Scientist: The target is a DUF4177 domain-containing protein from Verrucomicrobiota, with this sequence: MNRYKTKVIETNKLKLKGEDISATIASLLESELNEMAEKGWKIFSITPSLLTEGAVRKLILCFEKDD

The starting minibinder is: SETLVEAIAKALIDYYKRNKKSPGLLSSIINVFRNMMANAKAFAKLELKEEGGEKKPSEKEVKKLAKKIKSELKKALQELLDLAKSS

Here is the predicted structure of the unmutated complex.
Amino acid sequence: MNRYKTKVIETNKLKLKGEDISATIASLLESELNEMAEKGWKIFSITPSLLTEGAVRKLILCFEKDD
Amino acid sequence: SETLVEAIAKALIDYYKRNKKSPGLLSSIINVFRNMMANAKAFAKLELKEEGGEKKPSEKEVKKLAKKIKSELKKALQELLDLAKSS
């Protein structure tokens, strides 16, 4: 039976502006991918989430582990 | 000037390189690329403007960037497949 775990990277924090956000998000993604791989989890999906009225924007990572 | 999707794609390819022996990982990453292509408009919106509520990108801008994102993801997917073939 497959188990699933989610992680969230929030992209709309109040601080930085500009194109460096992509590099920051990619670094966070790389860290999550490798940390989860050490625990036996593999990436299952990466989903962008946008709230039209709110400032909350995020990447939702879903990991899968087959036990 | 690197787009978010370009950065994500590079991270996924590096992740594959580090974990080539993991069973089923190639299939999982291929599916991630395919799902990201299906979500290209959402990635385009995330990329274009992040000051929420104040300005929304035009539909033309979103469609144009979404096409570019799909093209970038197809290139990255091909790069992944080439790496898998060479190992």

Colleague: The structures and binding effects here, however plausible, are computed rather than measured.

Scientist: The first trial changes valine 32 to glutamine, in the binder's second helix. Is this variant predicted to be a poorer binder than the starting design?

Colleague: Yes, far poorer. Val32 rests against the target's Ile43, Phe44 and Ile46. Glutamine instead meets Ser45 and hydrogen bonds to the backbone of Phe44 and Ile46. Those bonds apparently cannot replace a nonpolar fit on this hydrophobic strand.

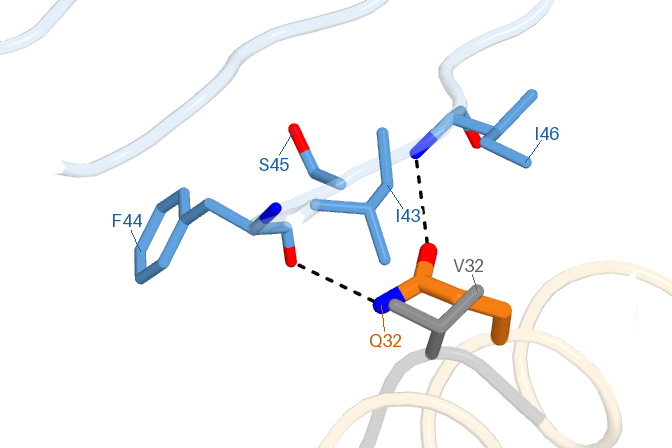
Valine 32 to glutamine beside target Ile43, Phe44, Ser45 and Ile46, with the old side chain gray, the new one orange and target residues blue. Each close-up shows one of several predicted models, with close polar atoms joined by dashes; a bond that most other predictions lack is treated as absent in the text.

Scientist: How would you classify the predicted effect on binding of glycine 24 to glutamate, in a binder loop?

Colleague: Decreased, so the starting design remains the incumbent. Glycine only grazes the target's Lys42, while glutamate forms a salt bridge with it. But the binder's Tyr15 loses its packing and hydrogen bond with target Ile43, which may outweigh the new charge pair.

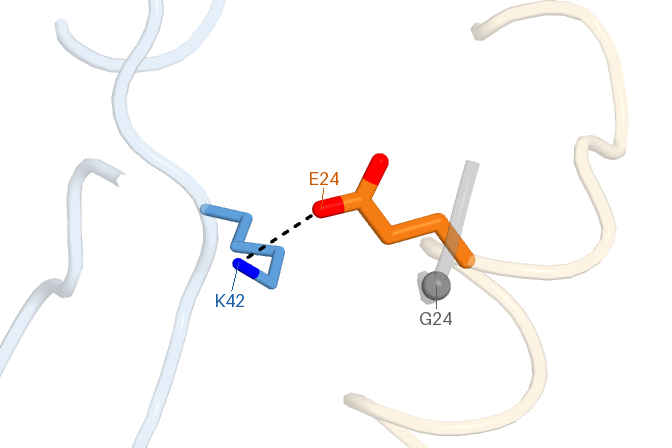
Glycine 24 to glutamate, with target Lys42.

Scientist: Is modelled binding impaired by phenylalanine 43 to tryptophan, in the second helix?

Colleague: Not at all; it's enhanced, and this becomes the incumbent. Phenylalanine lies against the target's Pro48 and Leu59, and tryptophan keeps both while reaching Ile46. The broader ring probably covers this nonpolar patch more fully. Nearby, the binder's Lys49 gains a backbone hydrogen bond to target Arg57, though its Asn39 and Ala42 leave Pro48.

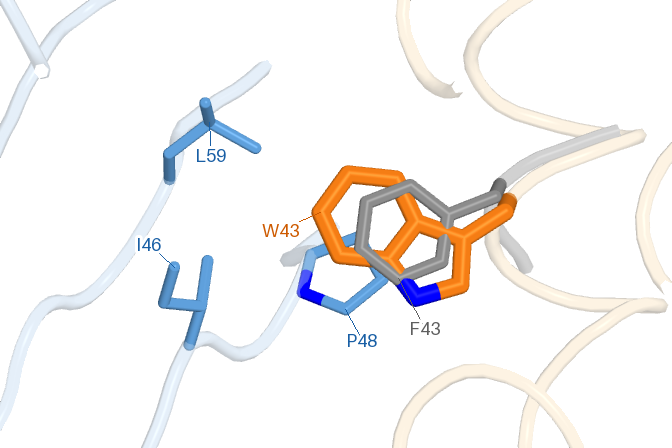
Phenylalanine 43 to tryptophan, with target Ile46, Pro48 and Leu59.

Scientist: With Trp43 carried forward, is the loop substitution proline 23 to glutamine expected to give a poorer binder?

Colleague: No, an equivalent one, and it isn't kept. Either residue merely brushes the target's Lys42, so little seems to depend on this side chain.

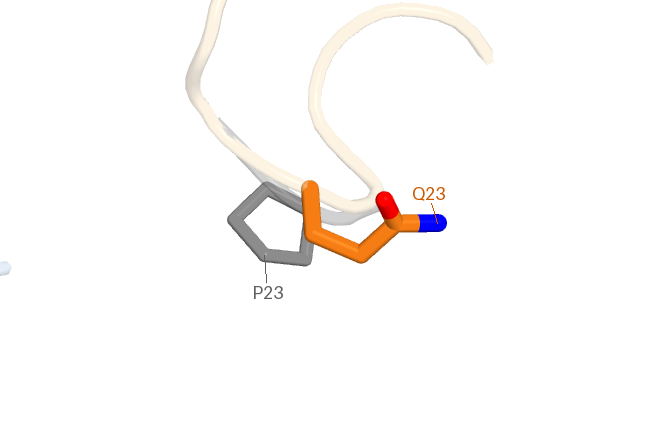
Proline 23 to glutamine, with no target residue near enough to draw.

Scientist: Classify the computed effect on binding of aspartate 14 to glycine, in the first helix.

Colleague: Unchanged, so Asp14 stays. It sits near the target's similarly charged Glu30, and glycine removes that pairing without making a lasting contact. Perhaps the repulsion is mild, or glycine's poor helix propensity offsets the relief.

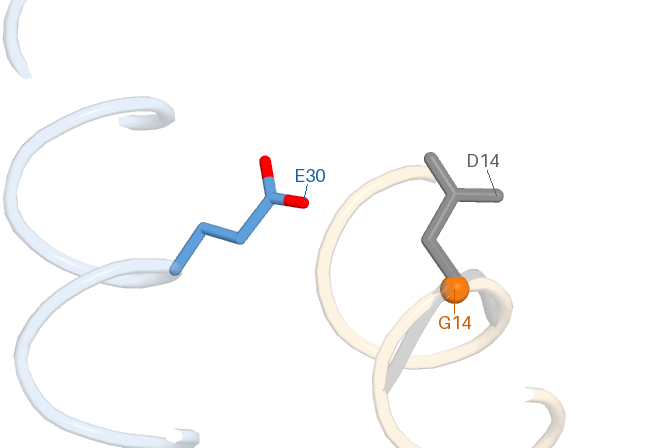
Aspartate 14 to glycine, with target Glu30.

Scientist: Does leucine 46 to phenylalanine, in the second helix, impair predicted binding?

Colleague: No, it enhances it, giving a new incumbent. Leucine touches the target's Leu50 and Arg57. Phenylalanine settles among Thr11, Pro48, Ser49, Arg57, Lys58 and Leu59, and makes a backbone hydrogen bond to Arg57. The binder's Lys49 gives up its own bond to Arg57 and takes over the Leu50 contact. The flat ring likely fills space that leucine leaves open.

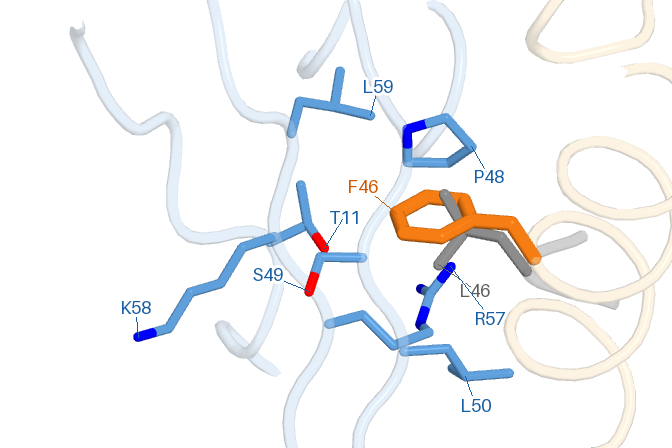
Leucine 46 to phenylalanine, with target Thr11, Pro48, Ser49, Leu50, Arg57, Lys58 and Leu59.

Scientist: The incumbent now carries Trp43 and Phe46. Does lysine 56 to proline, in a binder loop, make it a poorer binder in the predictions?

Colleague: No, an equivalent binder, and lysine stays. Neither residue has a persistent contact with the target, and the loop seems to accept proline's rigidity.

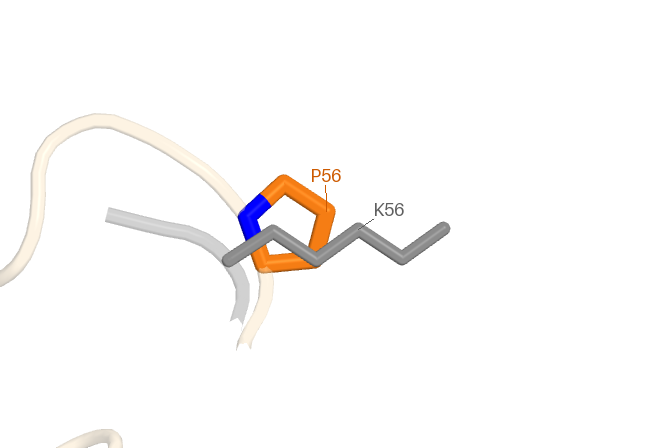
Lysine 56 to proline, with no target residue within drawing range.

Scientist: Is predicted binding increased, decreased or unchanged by tyrosine 15 to arginine, in the first helix?

Colleague: Sharply decreased. Tyrosine nestles against the target's Leu33 and Ile43 and hydrogen bonds to the Ile43 backbone. Arginine trades all that for a hydrogen bond to Asn34, and the binder's Leu12 also loses target Ile46. A flexible, charged chain seems a poor replacement for a ring that covers nonpolar surface while placing a hydroxyl.

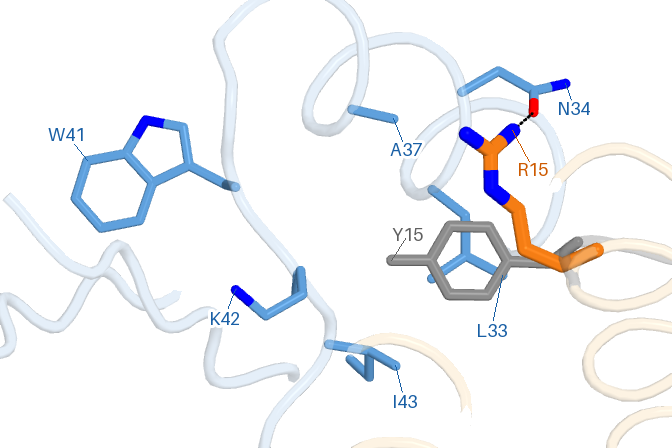
Tyrosine 15 to arginine, with target Leu33, Asn34, Ala37, Trp41, Lys42 and Ile43.

Scientist: Is computed binding impaired by lysine 45 to methionine, in the second helix?

Colleague: No, it's preserved, and the incumbent stands. Both side chains only skim the target's Leu50, so the more hydrophobic one presumably has little to bury. The binder's Glu50 loses its contact with target Arg57 at no evident cost.

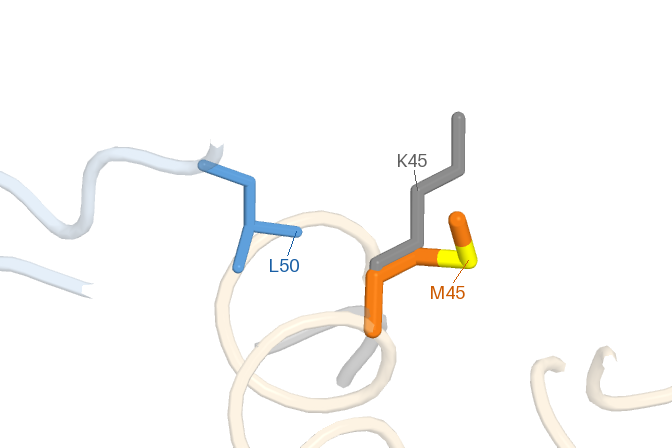
Lysine 45 to methionine, with target Leu50.

Scientist: Take glycine 24 to glutamate again, now alongside Trp43 and Phe46. Is that predicted to be a poorer binder than the incumbent?

Colleague: Yes, poorer. Glutamate leans on the target's Lys42 more than glycine does, this time without a salt bridge. The binder's Tyr15 again loses its hydrogen bond to the target's Ile43 backbone, suggesting that a side chain here disturbs the neighbouring fit.

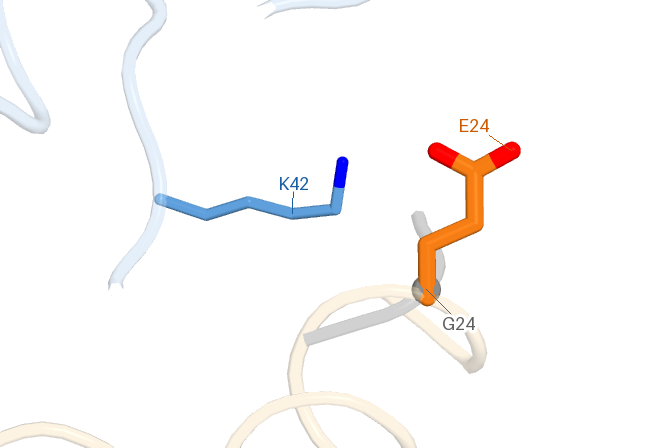
Glycine 24 to glutamate in the design carrying Trp43 and Phe46, with target Lys42.

Scientist: How do you classify the modelled effect on binding of glutamate 54 to proline, in a binder loop?

Colleague: Unchanged, and it isn't adopted. Neither residue engages the target consistently, so losing the charge and stiffening the loop appear to matter little.

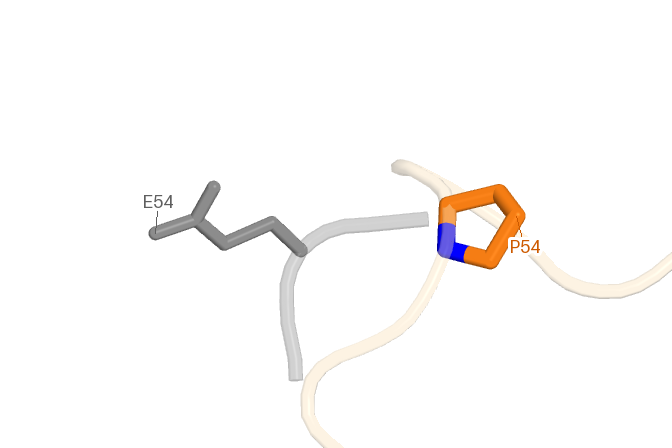
Glutamate 54 to proline, with the old binder laid onto the new pose and no target residue near enough to draw.

Scientist: Should we expect threonine 3 to tyrosine, just before the first helix, to impair binding?

Colleague: No, binding is predicted to hold, and threonine stays. Both make only glancing contact with the target's Ser22. The added ring finds no surface to cover.

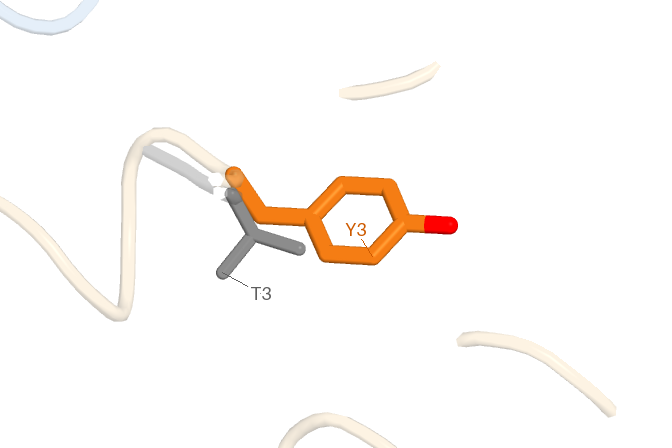
Threonine 3 to tyrosine, with no target residue close enough to show.

Scientist: Back in the second helix, is the valine 32 to alanine variant a poorer binder by prediction?

Colleague: Yes, poorer. In the incumbent, valine presses against the target's Ile43 and Ile46, whereas alanine scarcely reaches Ile43 and Phe44. The binder's Ser28 gains a hydrogen bond to the Ile43 backbone, but that doesn't rescue it. Together with glutamine, this suggests the site needs both nonpolar character and enough bulk.

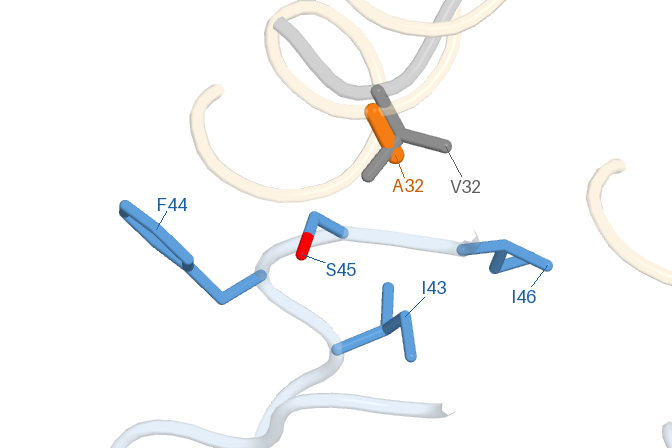
Valine 32 to alanine, with target Ile43, Phe44, Ser45 and Ile46.

Scientist: Classify the predicted binding effect of glutamate 50 to aspartate, also in the second helix.

Colleague: Unchanged, so glutamate remains. It lies along the target's Ile21 and Arg57, and the shorter aspartate exchanges those contacts for a salt bridge with Lys15. That could be an even trade, or neither arrangement may contribute much.

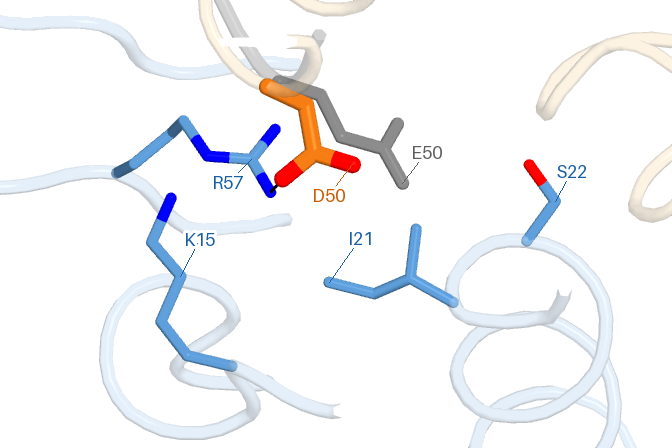
Glutamate 50 to aspartate, with target Lys15, Ile21, Ser22 and Arg57.

Scientist: And is modelled binding impaired by glutamate 50 to alanine?

Colleague: No, it's preserved, and the incumbent holds. Alanine hardly reaches the target's Ile21 and Arg57 and cannot form a salt bridge. That favors the second reading: this side chain probably contributes little.

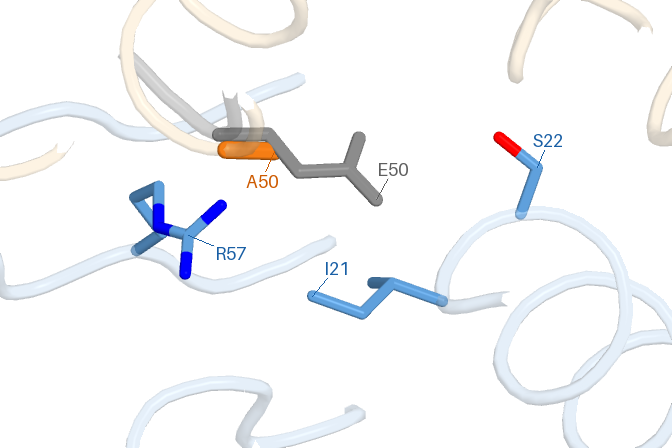
Glutamate 50 to alanine, with target Ile21, Ser22 and Arg57.

Scientist: Does glutamate 6 to glycine, in the first helix, give a poorer predicted binder?

Colleague: No, an equivalent one, which isn't kept. Neither residue makes a stable contact with the target. Glycine can loosen a helix, but no such cost shows here.

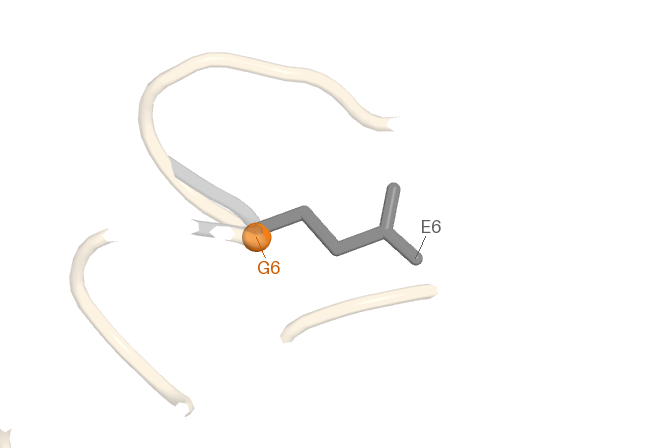
Glutamate 6 to glycine, with no target residue near enough to draw.

Scientist: What about threonine 3 to leucine: is computed binding increased, decreased or unchanged?

Colleague: Unchanged, so threonine stays. Leucine, like threonine and tyrosine, just brushes the target's Ser22. The position seems too peripheral for extra hydrophobicity to help.

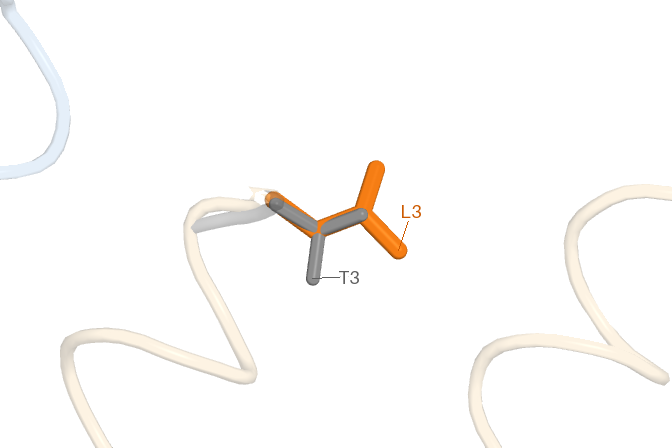
Threonine 3 to leucine, with no target residue within drawing range.

Scientist: Is predicted binding impaired by glycine 24 to tryptophan, in the loop?

Colleague: Yes, impaired. Where glycine grazes the target's Lys42, tryptophan rests on both Lys42 and Trp41. However, the binder's first helix rearranges its contacts: Leu4 loses its packing and backbone hydrogen bond with target Ser22, and Leu12 loses target Ile46, despite gains at target Ala26 and Glu30. As with glutamate, a local gain seems to cost fit elsewhere.

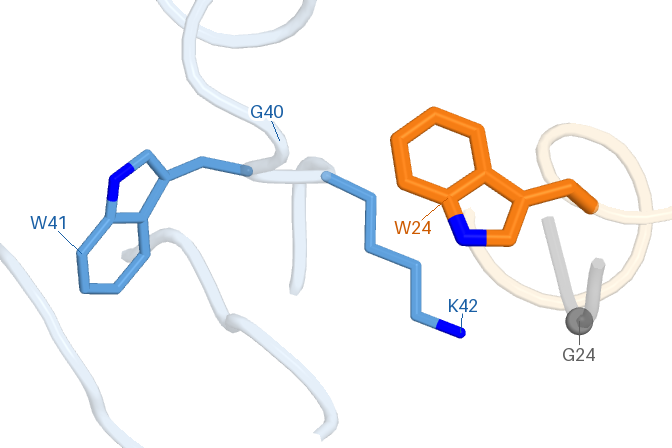
Glycine 24 to tryptophan, with target Gly40, Trp41 and Lys42.

Scientist: With Trp43 and Phe46 both present, is aspartate 14 to glycine expected to make a poorer binder?

Colleague: No, an equivalent binder again, and aspartate stays. Glycine removes the like charge beside the target's Glu30 and retains only a faint contact there. That repulsion doesn't appear to limit either design.

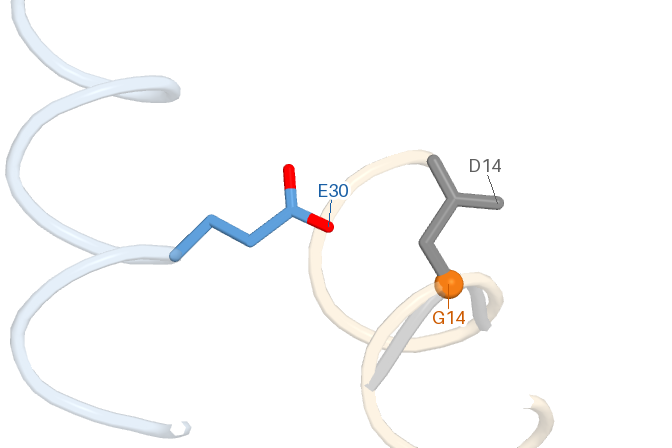
Aspartate 14 to glycine in the design carrying Trp43 and Phe46, with target Glu30.

Scientist: Which design is best overall?

Colleague: The one combining phenylalanine 43 to tryptophan with leucine 46 to phenylalanine. It is predicted to bind better than the start, and its interface is modelled with confidence. Its sequence is: SETLVEAIAKALIDYYKRNKKSPGLLSSIINVFRNMMANAKAWAKFELKEEGGEKKPSEKEVKKLAKKIKSELKKALQELLDLAKSS

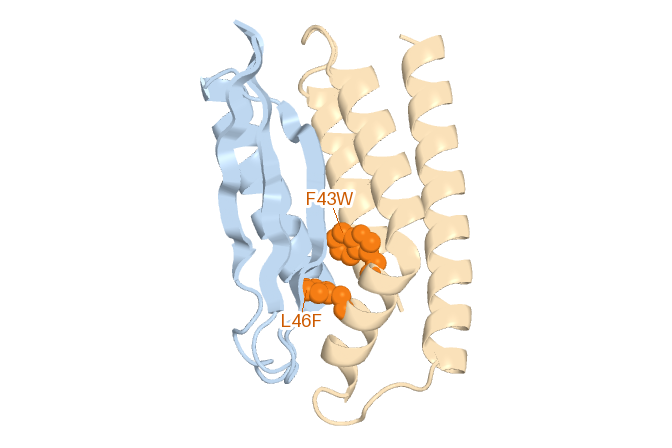
The final complex, with the target pale blue, the binder pale orange and the side chains that differ from the start as orange spheres.

Scientist: So what does this target want from a binder?

Colleague: The predictions favor well-fitted nonpolar coverage of its strands. On the binder, that means large aromatics at 43 and 46, with tryptophan over target Ile46, Pro48 and Leu59, and phenylalanine reaching Thr11 and Arg57 to Leu59. They favor a valine-sized hydrophobe at 32, and tyrosine at 15 for both packing and a hydrogen bond to the target's Ile43 backbone. The binder's Leu4, Ala7, Ile8 and Leu12 also line the interface, though no trial substitutes them.

They favor keeping glycine at 24, and avoiding glutamine or alanine at 32 and arginine at 15. Binder positions 3, 6, 14, 23, 45, 50, 54 and 56 tolerate the substitutions tried without gaining from them. A new salt bridge or hydrogen bond brings no predicted benefit in these trials when it comes at the expense of the hydrophobic fit.